Biochemist: The target is a prolyl-tRNA synthetase associated domain-containing protein from Priestia megaterium, paired with a 64-residue minibinder.

Target: MFSISEVYTIAPKKFSTSLQQGTYLALQQLNISFQRVDTDEAITMDDCTLINKRLNMKMVKTLFLCNRQQSSFYLFITKGDKPFRSKDFSSALNIARVSFAPEELMKEMLGTKIGAATVFSALLDKNNNVEIVFDKDVMSEEWYGCSDGTTTGYMKIKTEQIINDFLPYTNHKVSIIEV

Starting binder: SEEKIKEGVYRSTYFVYMIDDDDDAKDFIRKFFVPSSGLSKEEQEEATDRILKGAKEEIEEYRQ

Computed backbone of the complex, before any changes:
Amino acid sequence: MFSISEVYTIAPKKFSTSLQQGTYLALQQLNISFQRVDTDEAITMDDCTLINKRLNMKMVKTLFLCNRQQSSFYLFITKGDKPFRSKDFSSALNIARVSFAPEELMKEMLGTKIGAATVFSALLDKNNNVEIVFDKDVMSEEWYGCSDGTTTGYMKIKTEQIINDFLPYTNHKVSIIEV
Amino acid sequence: SEEKIKEGVYRSTYFVYMIDDDDDAKDFIRKFFVPSSGLSKEEQEEATDRILKGAKEEIEEYRQ
Repeated sequence: MFSISEVYTIAPKKFSTSLQQGTYLALQQLNISFQRVDTDEAITMDDCTLINKRLNMKMVKTLFLCNRQQSSFYLFITKGDKPFRSKDFSSALNIARVSFAPEELMKEMLGTKIGAATVFSALLDKNNNVEIVFDKDVMSEEWYGCSDGTTTGYMKIKTEQIINDFLPYTNHKVSIIEV
Repeated sequence: SEEKIKEGVYRSTYFVYMIDDDDDAKDFIRKFFVPSSGLSKEEQEEATDRILKGAKEEIEEYRQ
């Protein structure tokens, strides 16, 4: 049976990855409030539905994309219930068609793995090699639901604080597209 | 192997649900759920196709 904790408003006592730890330290430094849960490893659509229900949120979809040469990288944040089409993403940015970046680069560049992609990886992108791209529909949501960088920790934060406080703290600008 | 295909379906179904293009879904499955070594190119493509098919079947069952 898939287990989900009570809702907490304080950081975990132990961290499983350095990205997870960096995430909570940055939120503390920026005085950004959150609600979060600890979970079993989330794998299925039902697992994600239960997490969304516990936090009363709709988790965003976060995709790590690149060009064919693996010289341009994008972290695309869109609504969890919107289907992804690489053609639409590439057309909206007026670039050659992207594909999914390989797992090795997700680990190396973002400090995480598939299923745990998160905007908080911007903390690791010191040289701004990754362009942060938001679906306009995410920008209009009051609440931002996401992974904390793991497949066992999920959180809800005000969208405006992700955009106005967190991303500038990492020196990342926000690109906004309609898809 | 049948067990590897079944595991690939289980782990990939959520991601396939969120992708609206078969070529994008195959790109994802090939990169994350099919080994690039130990299989011929034909075997890799067959595994990719079988995983995609299984994931779509799970999605259809979920939607009921």

Where is the site?

Structural biologist: It is mostly loops, including target residues 41–44, 82–85, 99–102 and 114–115, bordered by helices and a strand carrying K61. All structures and binding effects here are computed predictions, not laboratory measurements.

Biochemist: Are the binder replacements Y14H and F32Y likely to reinforce the interaction?

Structural biologist: Yes, likely reinforced, so this candidate becomes the parent, the design that gets edited next. In the binder's first helix, H14 keeps tyrosine's packing against target M45 and C48 and adds T44. In the second, Y32 still meets target P102, E103 and I114, adds M106 and hydrogen-bonds to the A101 backbone. Its hydroxyl plausibly helps, though either replacement could be responsible.

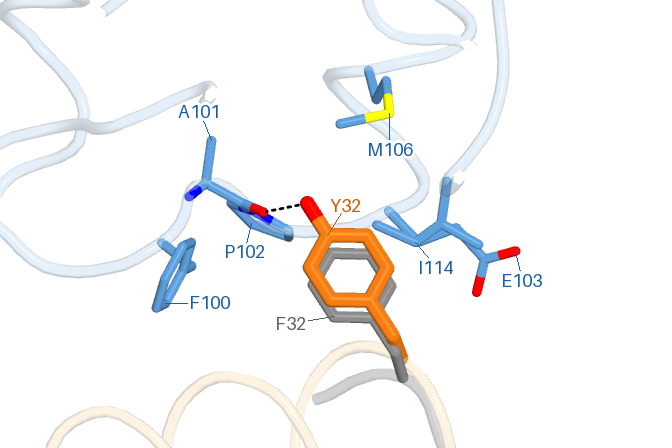
F32Y beside target F100–E103, M106 and I114, with the old side chain gray, the new one orange and target residues blue. Here and below, any dashes link polar atoms that lie close in one sampled model; the text goes by what most predictions agree on, which may be fewer bonds.

Biochemist: Should I worry that I19K with D27L might wreck binding?

Structural biologist: Yes, predicted binding worsens sharply, and no reliable pose emerges. In the parent, loop residue I19 rests against target F100, while D27, in the second helix, hydrogen-bonds to that residue's backbone. Lysine brings charge to a greasy contact, and leucine's side chain cannot hydrogen-bond.

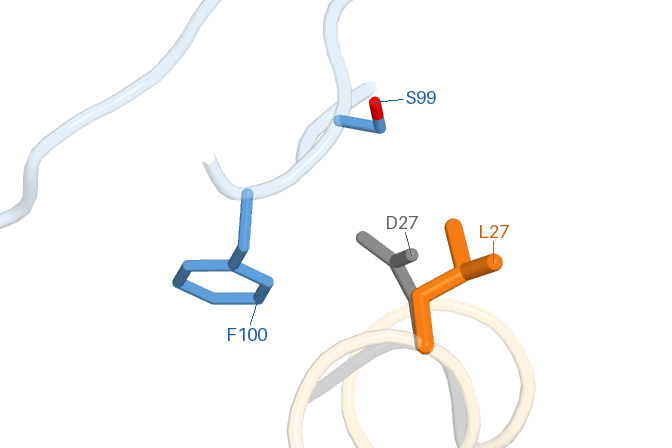
D27L near target S99 and F100, overlaid on the parent's pose.

Biochemist: With Y10F and M18L, does the binder become less sticky?

Structural biologist: Yes, less sticky in the prediction. Both lie in the first helix. F10 touches target I43 and T44 as tyrosine does, and L18 keeps methionine's hydrogen bonds to target K61 and F84. The contacts don't explain the drop.

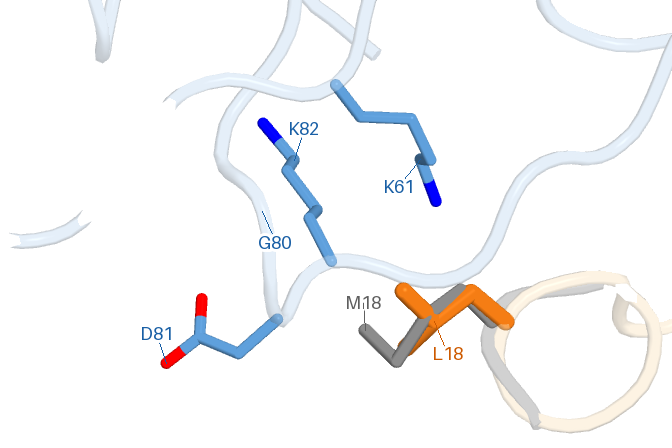
M18L beside target K61 and G80–K82.

Biochemist: What are D20Y and F28W likely to do to binding?

Structural biologist: Likely diminish it. Y20, in the loop, keeps the backbone hydrogen bond to target F84 but forfeits aspartate's salt bridge to R85. W28, in the second helix, still meets target F100 and I114, though binder F15 loses I114. Lost charge pairing or added bulk could be the cause.

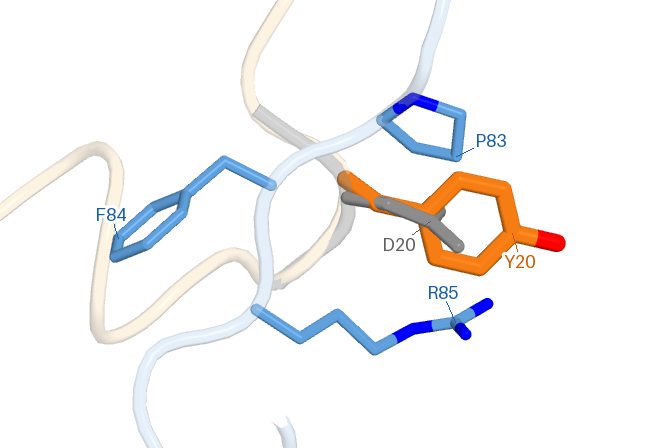
D20Y beside target P83, F84 and R85.

Biochemist: Are G8A and F28L likely to strengthen the interaction?

Structural biologist: Yes, the predicted gain is large, and this becomes the parent. Neither glycine nor alanine at 8 touches the target steadily, but alanine may stabilize the first helix. L28 keeps phenylalanine's contacts with target F100 and I114, and binder F33 regains contact with I114. Leucine may fit more comfortably, but the two effects aren't separated.

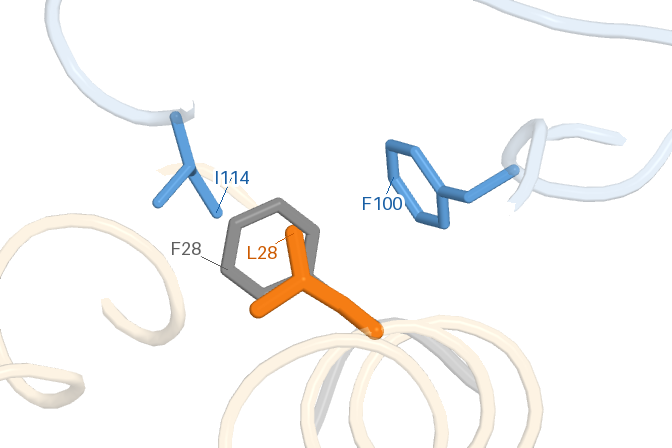
F28L beside target F100 and I114.

Biochemist: Could Y10M with Y17L damage binding?

Structural biologist: Yes, binding is predicted to worsen. M10 keeps target I43 but loses T44, as does binder H14. L17, also in the first helix, touches target M45 just as tyrosine does. Both candidates lacking Y10 fall behind, hinting that tyrosine suits this loop.

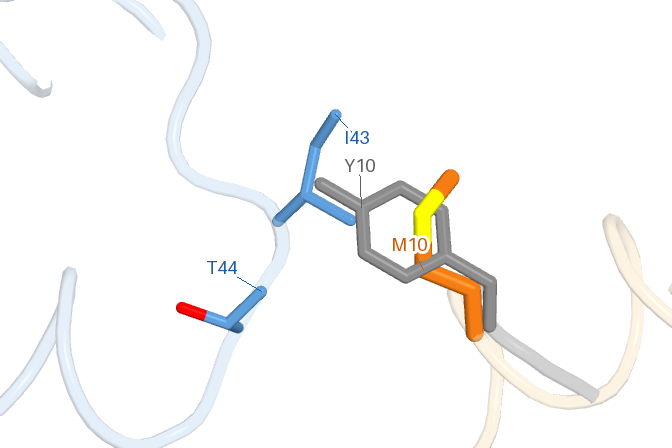
Y10M beside target I43 and T44.

Biochemist: Do I19T and Y62E make the binder less sticky?

Structural biologist: Yes, far less, by prediction. T19 trades packing on target F100 for a hydrogen bond to the F84 backbone, and neighboring binder D20 loses its own bond to F84. In the third helix, E62 replaces a ring lying against target M45 with a negative charge near target D46, probably causing repulsion.

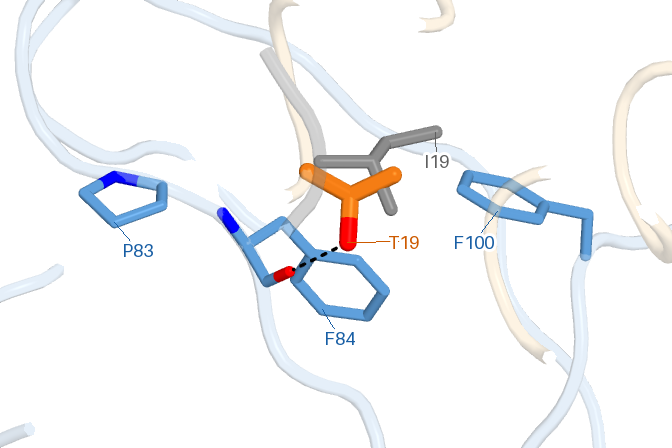
I19T beside target P83, F84 and F100.

Biochemist: What should we expect from D21A and F33L?

Structural biologist: Likely much weaker binding, with no trustworthy pose. Alanine removes the loop carboxylate that can pair with target R97, and leucine replaces a second-helix ring touching target I114. Either loss might matter.

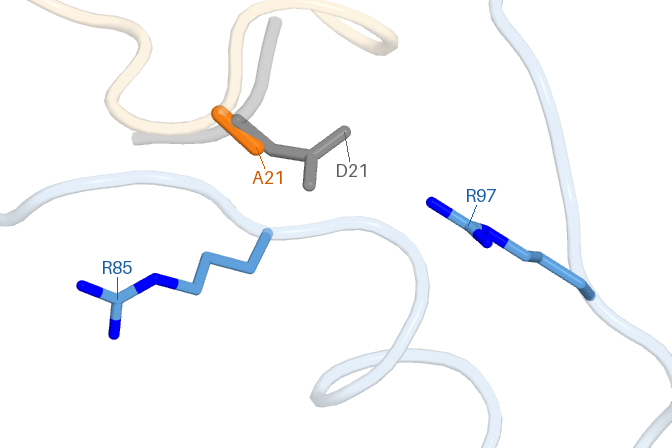
D21A near target R85 and R97.

Biochemist: Is the interaction likely to be reinforced by H14K and L28F?

Structural biologist: No, likely left about as is, so the parent stays. K14 gives up target C48, gains I43 and hydrogen-bonds to the A42 backbone. F28 meets the same target F100 and I114 as leucine. The replacements may be neutral or may offset each other.

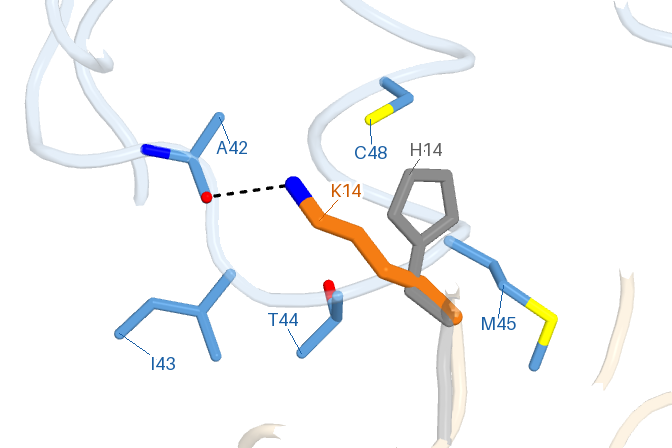
H14K beside target A42–M45 and C48.

Biochemist: I'm worried about H14Y with D27Y. Should I be?

Structural biologist: Yes, predicted binding falls steeply, without a dependable pose. Tyrosine at 14 already fits against target M45 and C48 in the starting design, so suspicion falls more on Y27, a bulky ring where aspartate bonds to the target's F100 backbone.

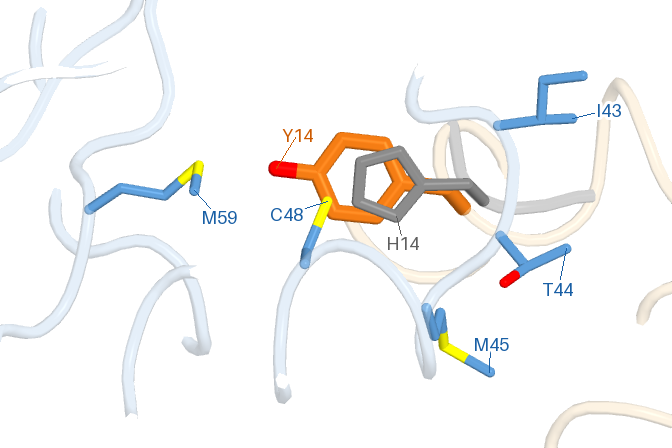
H14Y near target I43–M45, C48 and M59.

Biochemist: With M18Y and Y32P, does the binder lose stickiness?

Structural biologist: Yes, the predicted loss is large, and the pose is uncertain. The parent's M18 sits against target K61, where a ring may not fit. Proline removes Y32's bond to the target's A101 backbone and probably distorts the second helix.

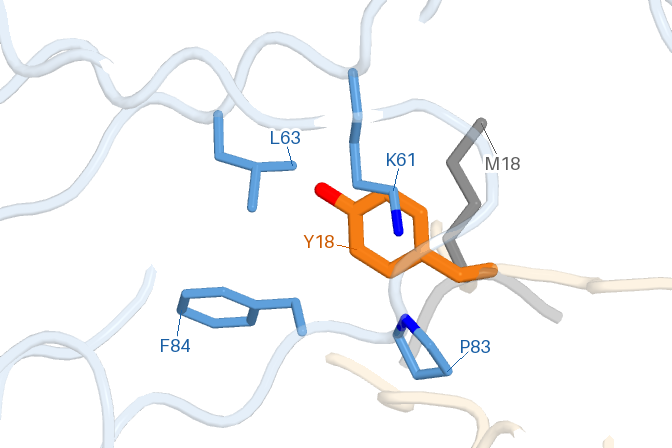
M18Y near target K61, L63, P83 and F84, overlaid on the parent's pose.

Biochemist: What are R11Y and L28K likely to do?

Structural biologist: Likely diminish binding greatly, leaving no convincing pose. Tyrosine cannot reproduce the first-helix salt bridge from R11 to target E41. Lysine puts a charge where leucine meets the target's hydrophobic F100 and I114, presumably a costly setting for it.

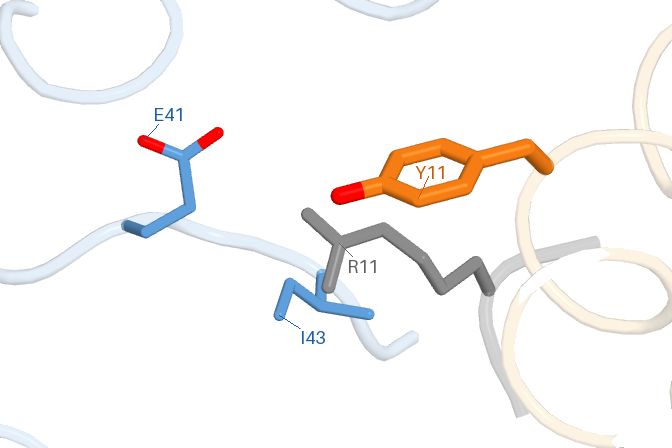
R11Y near target E41 and I43.

Biochemist: Are H14K and Y17A likely to reinforce the interaction?

Structural biologist: Yes, likely reinforced, and this becomes the parent. K14 again bonds to the target's A42 backbone and lies along I43, T44 and M45. A17 only grazes M45, but binder Y62 now touches target D46 and hydrogen-bonds to T49. Removing the ring at 17 may let Y62 settle closer, though neither replacement appears alone.

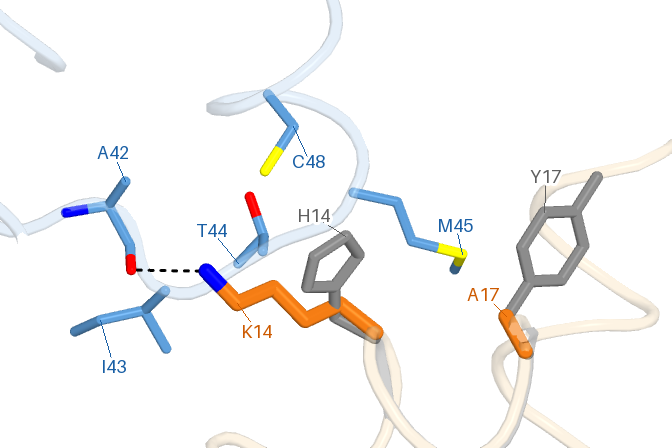
H14K and Y17A beside target A42–M45 and C48.

Biochemist: Is there reason to worry about D27N with Y32M?

Structural biologist: Yes, binding is expected to weaken. N27 keeps the hydrogen bond to the target's F100 backbone, though without aspartate's charge. M32 retains target E103 and I114 but loses P102, M106 and the A101 bond, suggesting that tyrosine's ring and hydroxyl suit this patch better.

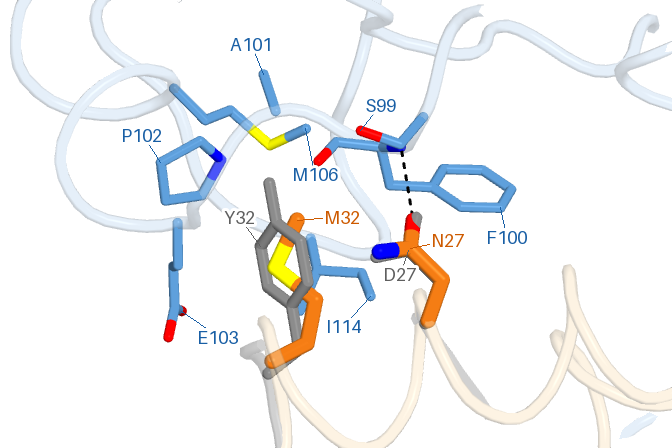
Y32M and D27N beside target S99–E103, M106 and I114.

Biochemist: Would M18E and D24L leave the binder less sticky?

Structural biologist: Yes, less sticky, as modelled. E18 forms no salt bridge with nearby target K61 and loses the backbone hydrogen bond to it. In the second helix, L24 touches target F84, S86 and F100 but surrenders aspartate's hydrogen bonds to S86 and salt bridge to R97. Greasy contact apparently doesn't repay these polar losses.

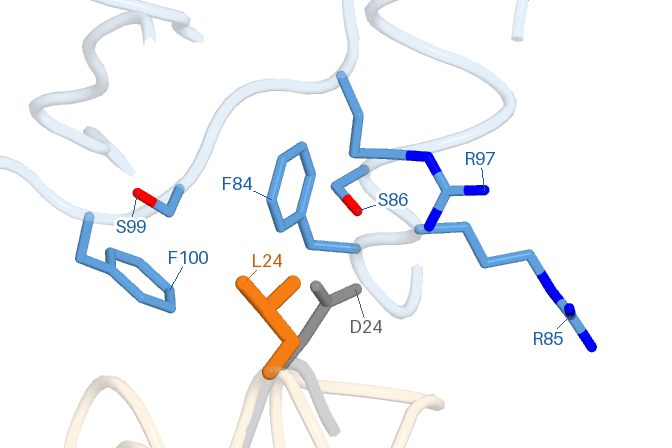
D24L beside target F84–S86, R97, S99 and F100.

Biochemist: What are K14R and I19E likely to do to binding?

Structural biologist: Likely diminish it. R14 hydrogen-bonds to the target's I43 backbone instead of A42. E19 leaves target F100 for F84, and binder D20 loses its backbone bond to F84, as it does with T19. Isoleucine may hold this loop in position.

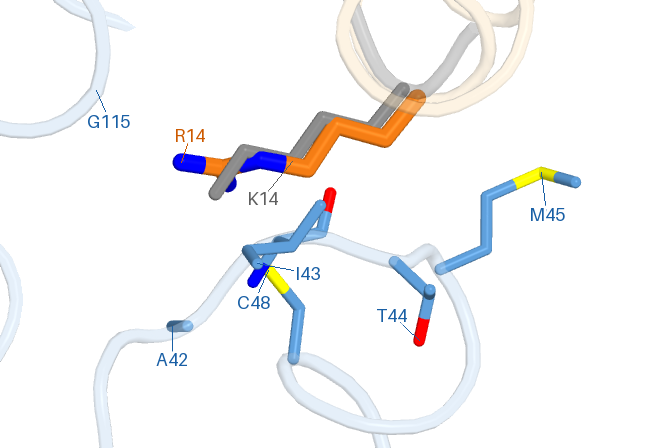
K14R beside target A42–M45, C48 and G115.

Biochemist: Are F15M and D27K likely to strengthen the interaction?

Structural biologist: No, likely undermined, and badly. M15, in the first helix, keeps target I114 but loses G115. K27 loses the hydrogen bond to the target's F100 backbone and brings positive charge near R97, probably repelling it. Binder K31 also loses its bond to target S99.

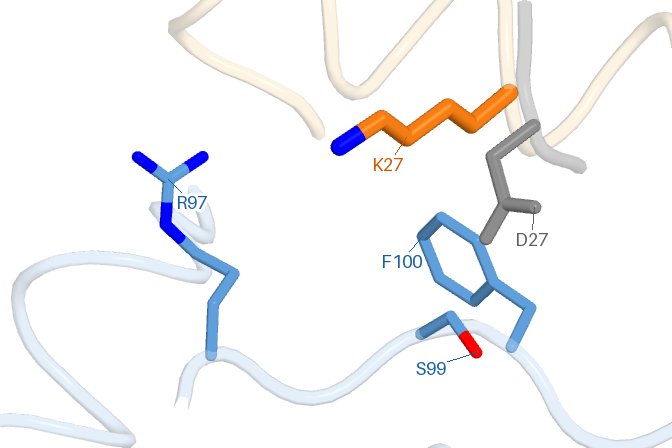
D27K beside target R97, S99 and F100.

Biochemist: Which design is best overall?

Structural biologist: The one carrying G8A, Y14K, Y17A, F28L and F32Y. It has a confidently modelled interface and is predicted to bind far better than the start.

Final binder: SEEKIKEAVYRSTKFVAMIDDDDDAKDLIRKYFVPSSGLSKEEQEEATDRILKGAKEEIEEYRQ

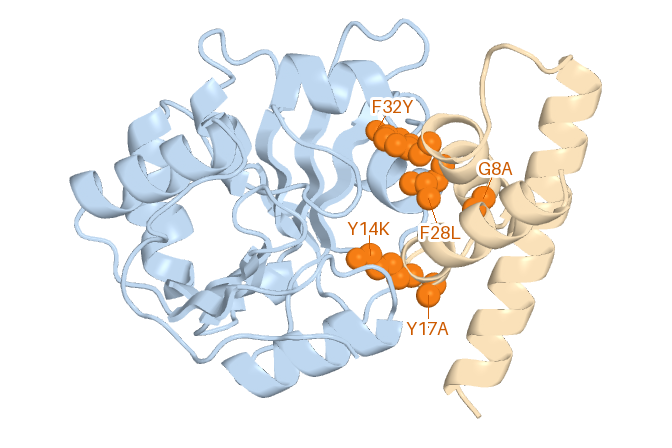
The final complex, with the target pale blue, the binder pale orange and side chains that differ from the start as orange spheres.

Biochemist: So what does this target want from a binder?

Structural biologist: With the caveat that replacements come in pairs, the predictions favor hydrophobic binder residues around target F100 and I114: F15, I19, L28 and F33. Binder Y32 adds both packing and a hydrogen bond to the A101 backbone. Acidic D20 and D24 pair with target R85 and R97, with D21 also worth keeping, while D27 and K31 bond to the F100 backbone and M18 anchors at K61 and F84.

Along target residues 41–49, they favor binder Y10, a positive R11 facing E41, K14 reaching the A42 backbone and Y62 against M45 and T49. Small alanines suit binder positions 8 and 17. They disfavor polar or charged residues at 19 and 28, bulky or positive ones at 27, proline at 32, negative charge beside target D46, and trading the binder's salt bridges for hydrophobic contact.